Fitting a nanobody to an archaeal response regulator

The surface this nanobody covers combines a helix bearing both hydrophobic and positively charged side chains, the loop that follows it, and a neighbouring strand. It belongs to a response regulator from a Nitrososphaerota archaeon.

Target sequence: MEENGSLKTMIVDDEEDNLSLYKDYLSSKGHQVTSSLTANNIMDEYENTHPDITIIDYKLPGKDGIDAAIELLTKYPSAPILFVTAYDNLNKEILRNHIFENKHIDILLKPVKLIKIETCMFNLVYKDKDSIIPHLRN

Starting nanobody: QVQLVESGGGLVQSGDSLRLSCTASGRTSDIYIMGWYRQAPGKRRELVADIDTRGSADYADSVKGRFTISRDNTKDTVYLQMNSLKPEDTAVYYCNAAGLPRIRHYWGKGTQVTVSS

The two are predicted to dock like this:
């Protein structure tokens, strides 16, 4: 079995308390985290940092999370994207939009357990048949 | 994988009712939403109604008040009750199911509904 490794993680959320909480937790697990309060420059930030995964809220000032995801996926169709949001209808909106079909997307509804965020990150990045994370299973 | 099997289509007259059913089998645990789309000849496939695991349903404007979607969690089955049918409802009706992670859509083979005037 291959061990899942450290991930370069970009996080976008307009609430500083959320960013601090997610960053502290994921950094304690060995992940490299960059964060932003907006998605307005998402493509530039993505291309400058080359993240393994982007974690983004839907409700953002300016460019919202769906528009940001569409922008990223138009140029990088395999980019893993994890939505962490309080908007409880996002599942329907994502599942109904054809551009997201067969994309590496998952959605977590706030409030969310921090371990669940990391588990979903690994599932999206390492989702092939042979990747298993033993300590996360116990 | 998920397989979807529709039933209940047919030929009816304007004003009649029909009930469609769709049963999912296979790896159904990832399915979040199930529903019905329809496609008339020369038209795009359009959403008719869907329902999520919480029981929250949505309808196309053209069928509101006439169609009702419901879901039986114990049978992995969704139903579409179609009342006050009109010739404009004539189409192939496709069952759809979709889930996360990795957006995957599953489709039935479709069942014909024909409404004569």
């Amino acid at each position: 079995m291959e061990e899942n490794g450290s991930l370069k993680t970009m996080i976008v959320d307009d609430e500083e308390d959320n960013l601090s909480l997610y960053k502290d937790y994921l950094s304690s697990k060995g992940h490299q985290v960059t964060s932003s309060l907006t998605a307005n420059n998402i493509m530039d930030e993505y291309e400058n940092t080359h993240p393994d995964i982007t974690i983004i809220d839907y409700k953002l000032p300016g460019k919202d999370g769906i528009d940001a995801a569409i922008e990223l996926l138009t140029k990088y169709p395999s980019a893993p994207i994890l939505f962490v949001t309080a908007y409880d209808n996002l599942n329907k909106e994502i599942l109904r939009n054809h551009i997201f079909e067969n994309k590496h997307i998952d959605i977590l509804l706030k409030p969310v357990k921090l371990i669940k965020i990391e588990t979903c990150m690994f599932n999206l990045v390492y989702k092939d048949k042979d990747s298993i994370i033993p300590h996360l299973r116990n | 994988q998920v397989q979807l099997v529709e039933s209940g289509g047919g030929l009816v007259q304007s004003g009649d009712s029909l009930r469609l059913s769709c049963t999912a089998s296979g790896r159904t645990s990832d399915i979040y939403i199930m529903g019905w789309y329809r496609q008339a000849p020369g038209k795009r496939r359009e959403l008719v109604a869907d329902i999520d695991t919480r029981g929250s349903a949505d309808y196309a404007d053209s069928v509101k008040g006439r169609f009702t979607i419901s879901r039986d969690n114990t049978k992995d089955t969704v139903y579409l009750q179609m009342n006050s049918l009109k010739p404009e409802d004539t189409a192939v009706y496709y069952c759809n199911a979709a889930g996360l992670p990795r957006i995957r859509h599953y489709w039935g083979k479709g069942t014909q509904v024909t409404v004569s005037s």

Every structure and outcome here is computed; none is measured. Residues are numbered sequentially along each chain, not by an antibody scheme.

Initially, the binder's CDR1 loop rests on the target helix around Leu95, CDR2 meets target Asp88, Lys92 and Arg96, and CDR3 follows the loop and strand. Each round modifies the working design, the best one so far.

Problem 1. How does the I33F variant fare against the target compared with the working design?

Solution. It is predicted to fare worse. Binder Ile33 in CDR1 lies against target Lys92 and Leu95, whereas the variant cannot be placed reliably. The ring may be too bulky to sit against this helix, and Ile33 stays.

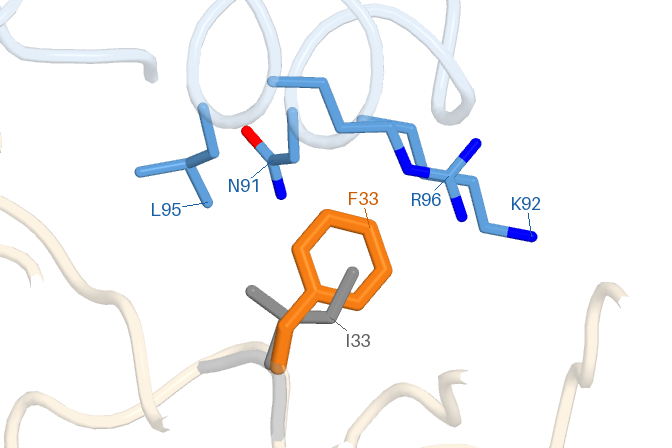
I33F beside target Lys92 and Leu95, with the old side chain gray, the new one orange and target residues blue. Each close-up shows one of several predicted models, with close polar atoms joined by dashes; the description keeps to bonds found in a majority of the models.

Problem 2. Is the D52W variant worse at binding than the working design?

Solution. Yes, it is predicted to be worse. Binder Asp52 in CDR2 touches target Lys92. Tryptophan adds bulk and removes a negative charge near that lysine, either of which might explain why no dependable complex emerges. The substitution is dropped.

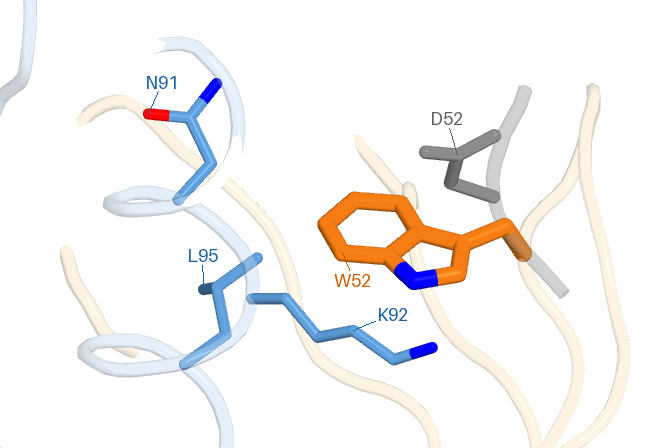
D52W with target Asn91, Lys92 and Leu95.

Problem 3. Do D50L, S56D and R102Y together improve binding?

Solution. No, the prediction is a regression. Binder Asp50 forms a salt bridge with target Arg96, while binder Ser56 and Arg102 hydrogen-bond to target Lys92 and His104, respectively. The variant's placement is uncertain. Losing the salt bridge is a plausible cause, but this round cannot separate the substitutions, and none is kept.

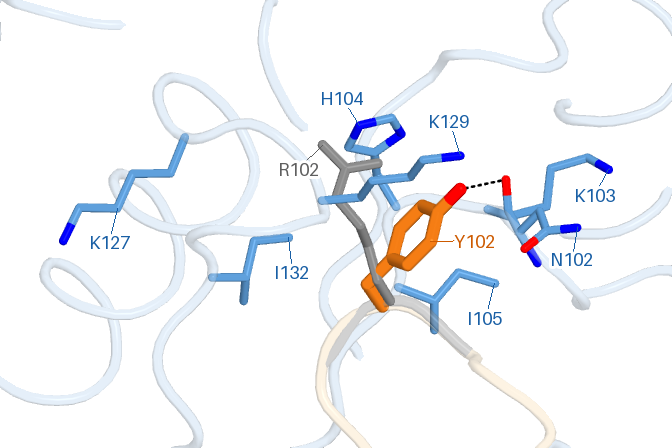
R102Y with target His104, Ile105 and Lys127.

Problem 4. Is binding increased, decreased or unchanged by I103Y?

Solution. Predicted binding is decreased. Binder Ile103 in CDR3 nestles among target Ile94, Leu95, Phe100, Glu101 and Ile105. Tyrosine gives no convincing bound arrangement, perhaps because it overfills this recess, and is set aside.

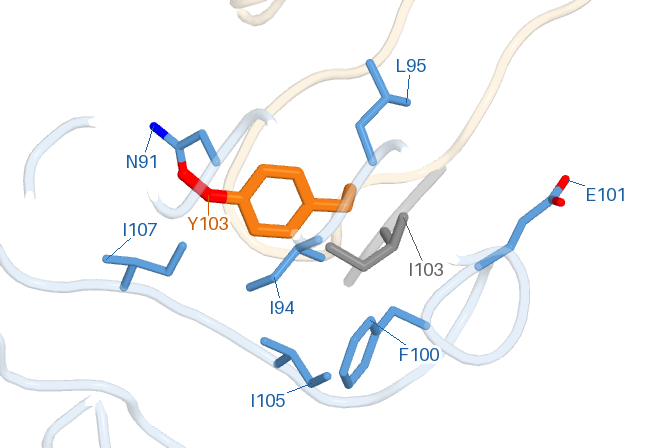
I103Y with target Ile94, Leu95 and Phe100.

Problem 5. Would S56Y tighten or loosen the grip on the target?

Solution. Neither, according to the prediction. Binder Ser56 in CDR2 hydrogen-bonds to target Lys92 through both backbone and side chain. Tyrosine retains only the backbone bond, suggesting that the serine hydroxyl is dispensable. The working design stands.

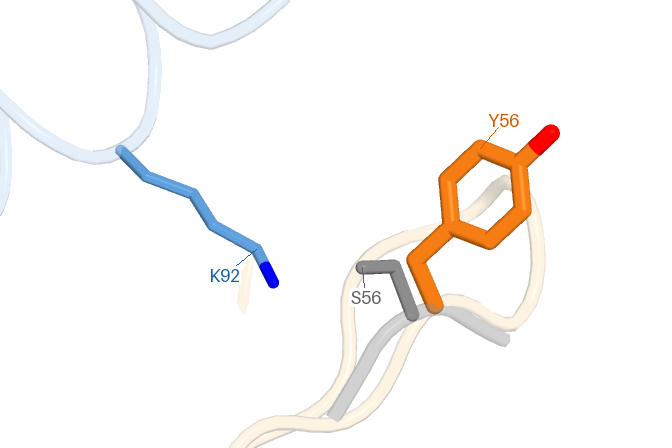
S56Y beside target Lys92.

Problem 6. What do Y32L, G99V and P101V together do to the interaction?

Solution. They are predicted to loosen it. Binder Tyr32 leans on target Asn91 and Leu95, binder Gly99 grazes that leucine, and binder Pro101 meets target Asp106. With no trustworthy model of the new complex, contacts cannot show which substitution is responsible. All are discarded.

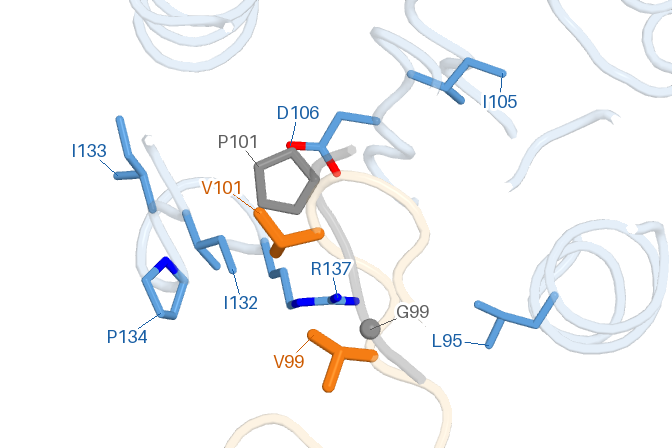
P101V and G99V with target Leu95, Ile105 and Asp106.

Problem 7. How does the I103N variant fare compared with the working design?

Solution. It is predicted to fare about equally. Binder Asn103 gives up some of isoleucine's packing but hydrogen-bonds to the backbone of target Ile94 and Phe100. Binder Arg102 also gains backbone bonds to target Asn102 and Lys103. These polar gains may offset the lost hydrophobic contact, and the substitution is not adopted.

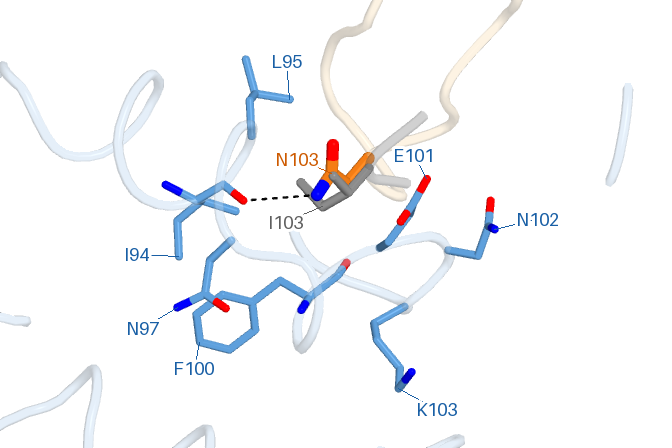
I103N with target Ile94, Phe100 and Asn102.

Problem 8. Is the R102F variant worse at binding than the working design?

Solution. No, it is predicted to be better. Binder Phe102 in CDR3 loses arginine's hydrogen bond to target His104, but still lies against that histidine and keeps the backbone bond to target Ile105. An uncharged ring may suit this surface better than a flexible cation, though no new contact explains the gain. R102F joins the working design.

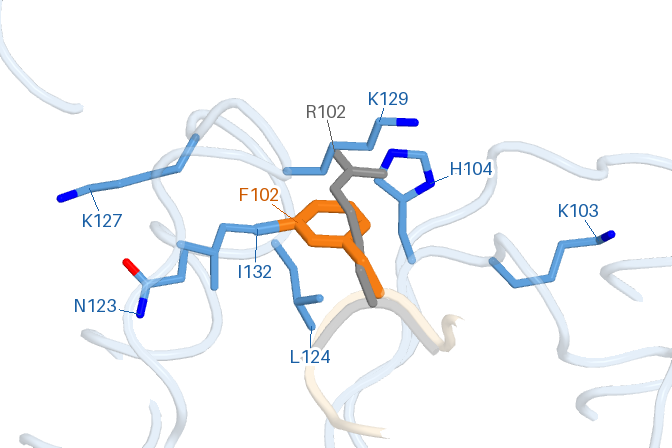
R102F with target His104, Leu124 and Lys127.

Problem 9. Does combining D50E, R54L and F102I represent an improvement in binding?

Solution. No, it is a large predicted regression. Beforehand, binder Asp50 pairs with target Arg96, binder Arg54 only skims target Asp88, and binder Phe102 rests on target His104. The variant has no reliable placement. A disturbed salt bridge or the missing ring could contribute, but neither is tested alone. The set is rejected.

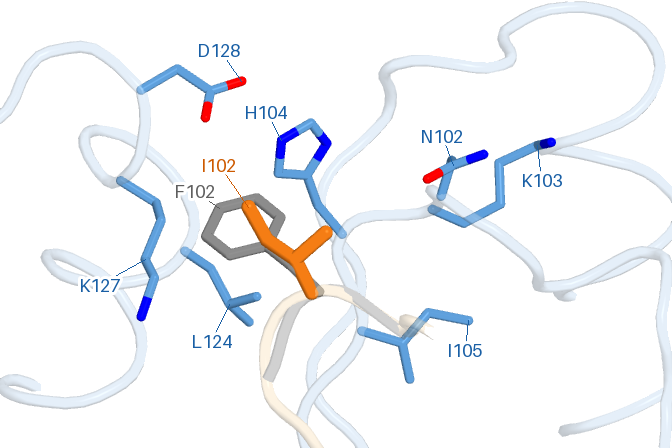
F102I with target His104, Ile105 and Leu124.

Problem 10. Is the effect of I103A on binding an increase, a decrease or no change?

Solution. A large increase is predicted. Of isoleucine's broad packing, binder Ala103 keeps only the contact with target Phe100; its backbone bond to target Asn102 survives, while that to Lys103 goes. Elsewhere, binder Phe102 gains a backbone bond to target Asn102, binder Leu100 meets target Ile105, and binder Arg54 forms a salt bridge with target Asp88. A smaller side chain may let the surrounding loops settle more favorably. I103A is carried forward.

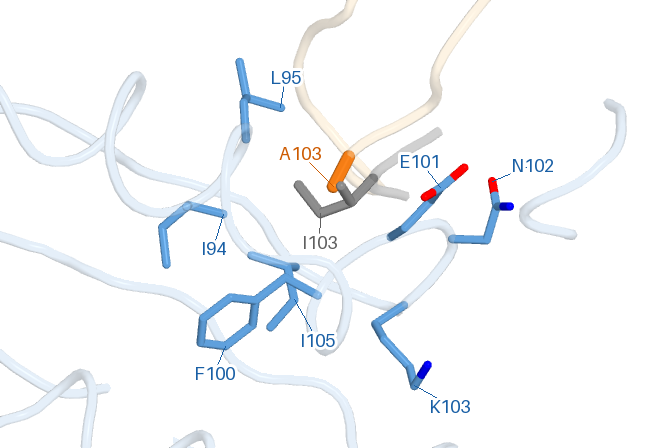
I103A with target Phe100, Asn102 and Ile105.

Problem 11. Would Y32K, I33L and S56N together tighten or loosen the grip?

Solution. They are expected to tighten it. Binder Leu33 reaches target Lys92 and Leu95, where the working design's isoleucine meets only Leu95. Binder Lys32 largely gives up tyrosine's contact with target Asn91 and Leu95, and binder Asn56 keeps just the backbone bond to target Lys92. Leucine's reach may help, but credit belongs to the group, and all three are kept.

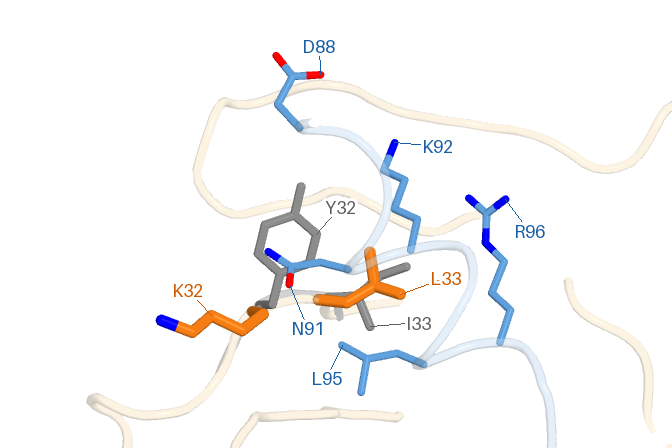
I33L and Y32K with target Asn91, Lys92 and Leu95.

Problem 12. What does D52W do to the interaction in the present working design?

Solution. It greatly loosens the predicted interaction. Binder Asp52 sits against target Lys92, whereas Trp52 contacts target Asn91, and the salt bridge from binder Arg54 to target Asp88 disappears. Together with round 2, this suggests that a large neutral ring fits this charged patch poorly. Asp52 stays.

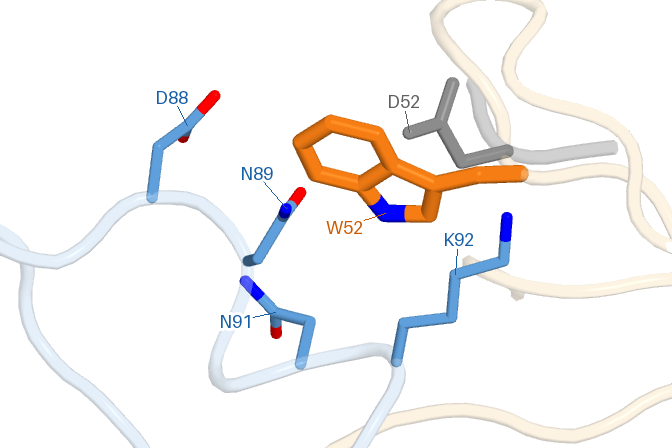
D52W with target Asp88, Asn91 and Lys92.

Problem 13. How does the G99A variant fare against the target?

Solution. It is predicted to fare about as well as the working design. Either residue at this CDR3 position merely brushes target Leu95. A new contact between binder Arg27 and target Ile132 brings no evident benefit, so Gly99 remains.

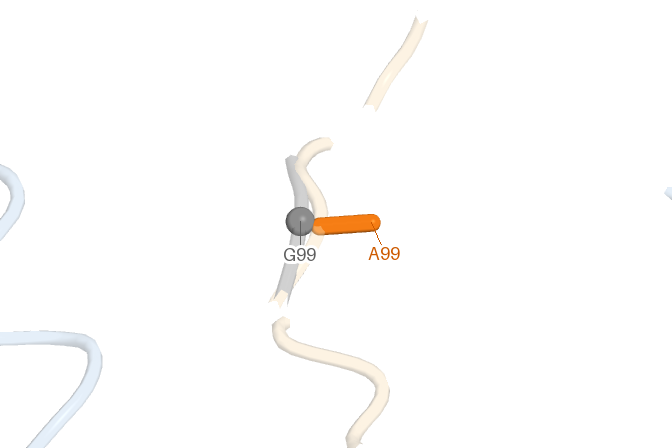
G99A, with no target residue near enough to draw.

Problem 14. Is the P101E variant worse at binding than the working design?

Solution. Yes, it is predicted to be far worse. Like proline, binder Glu101 touches target Asp106, but it brings like charges together. It gains a salt bridge to target Lys127, while binder Leu100 trades target Ile105 for Asn91. Repulsion and the loss of proline's backbone constraint may outweigh the new bridge. The substitution is dropped.

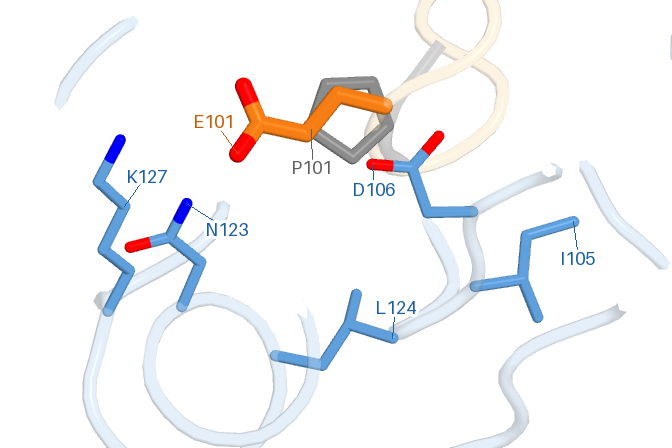
P101E with target Asp106 and Lys127.

Problem 15. Does P101F represent an improvement in binding?

Solution. No, modelled binding regresses sharply. Binder Phe101 leaves target Asp106 for Asn123, Leu124 and Ile133. Binder Leu100 again loses target Ile105, and binder Ala103 loses its backbone bond to target Asn102. Since a neutral replacement also suffers, proline probably helps shape CDR3, and it is retained.

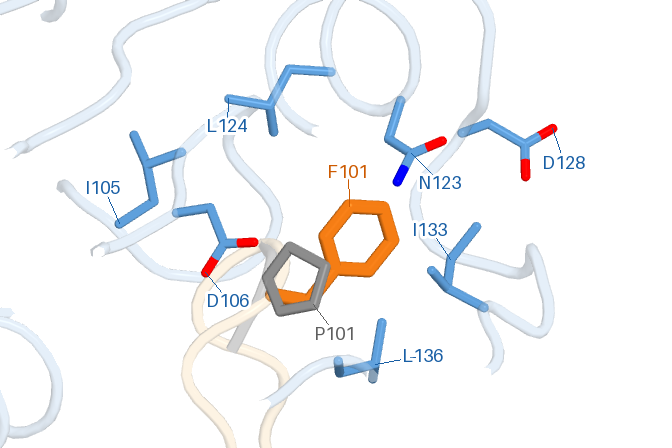
P101F with target Asp106, Asn123, Leu124 and Ile133.

The best design comes from round 11. It carries Y32K, I33L, S56N, R102F and I103A, and is predicted to bind far better than the start, with a confidently modelled interface.

Final nanobody: QVQLVESGGGLVQSGDSLRLSCTASGRTSDIKLMGWYRQAPGKRRELVADIDTRGNADYADSVKGRFTISRDNTKDTVYLQMNSLKPEDTAVYYCNAAGLPFARHYWGKGTQVTVSS

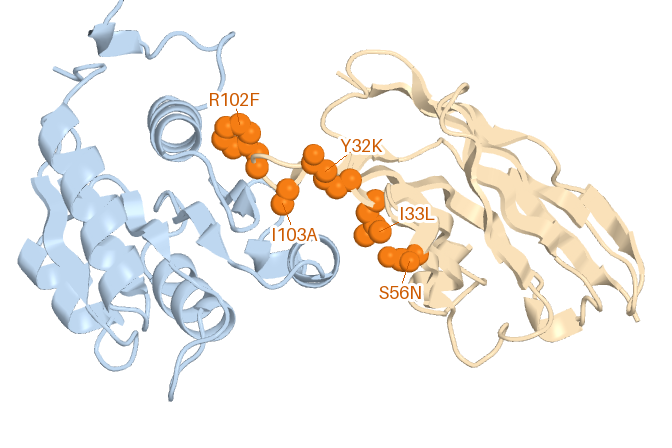
The final complex, with the target pale blue, the binder pale orange and side chains that differ from the start as orange spheres.

Against this target, the predictions favor a charged CDR2: binder Asp50, Asp52 and Asp58 face target Lys92 and Arg96, and binder Arg54 pairs with target Asp88. Aliphatic side chains at binder positions 33 and 100 cover target Leu95. In CDR3 they favor Pro101, a phenylalanine ring at 102 and a small alanine at 103, with backbone hydrogen bonds to the target's loop and strand. Binder position 56 is more tolerant, probably because its backbone supplies the bond. The predictions argue against large rings at binder positions 33, 52 and 103, and against giving up Pro101 for an acidic or bulky residue.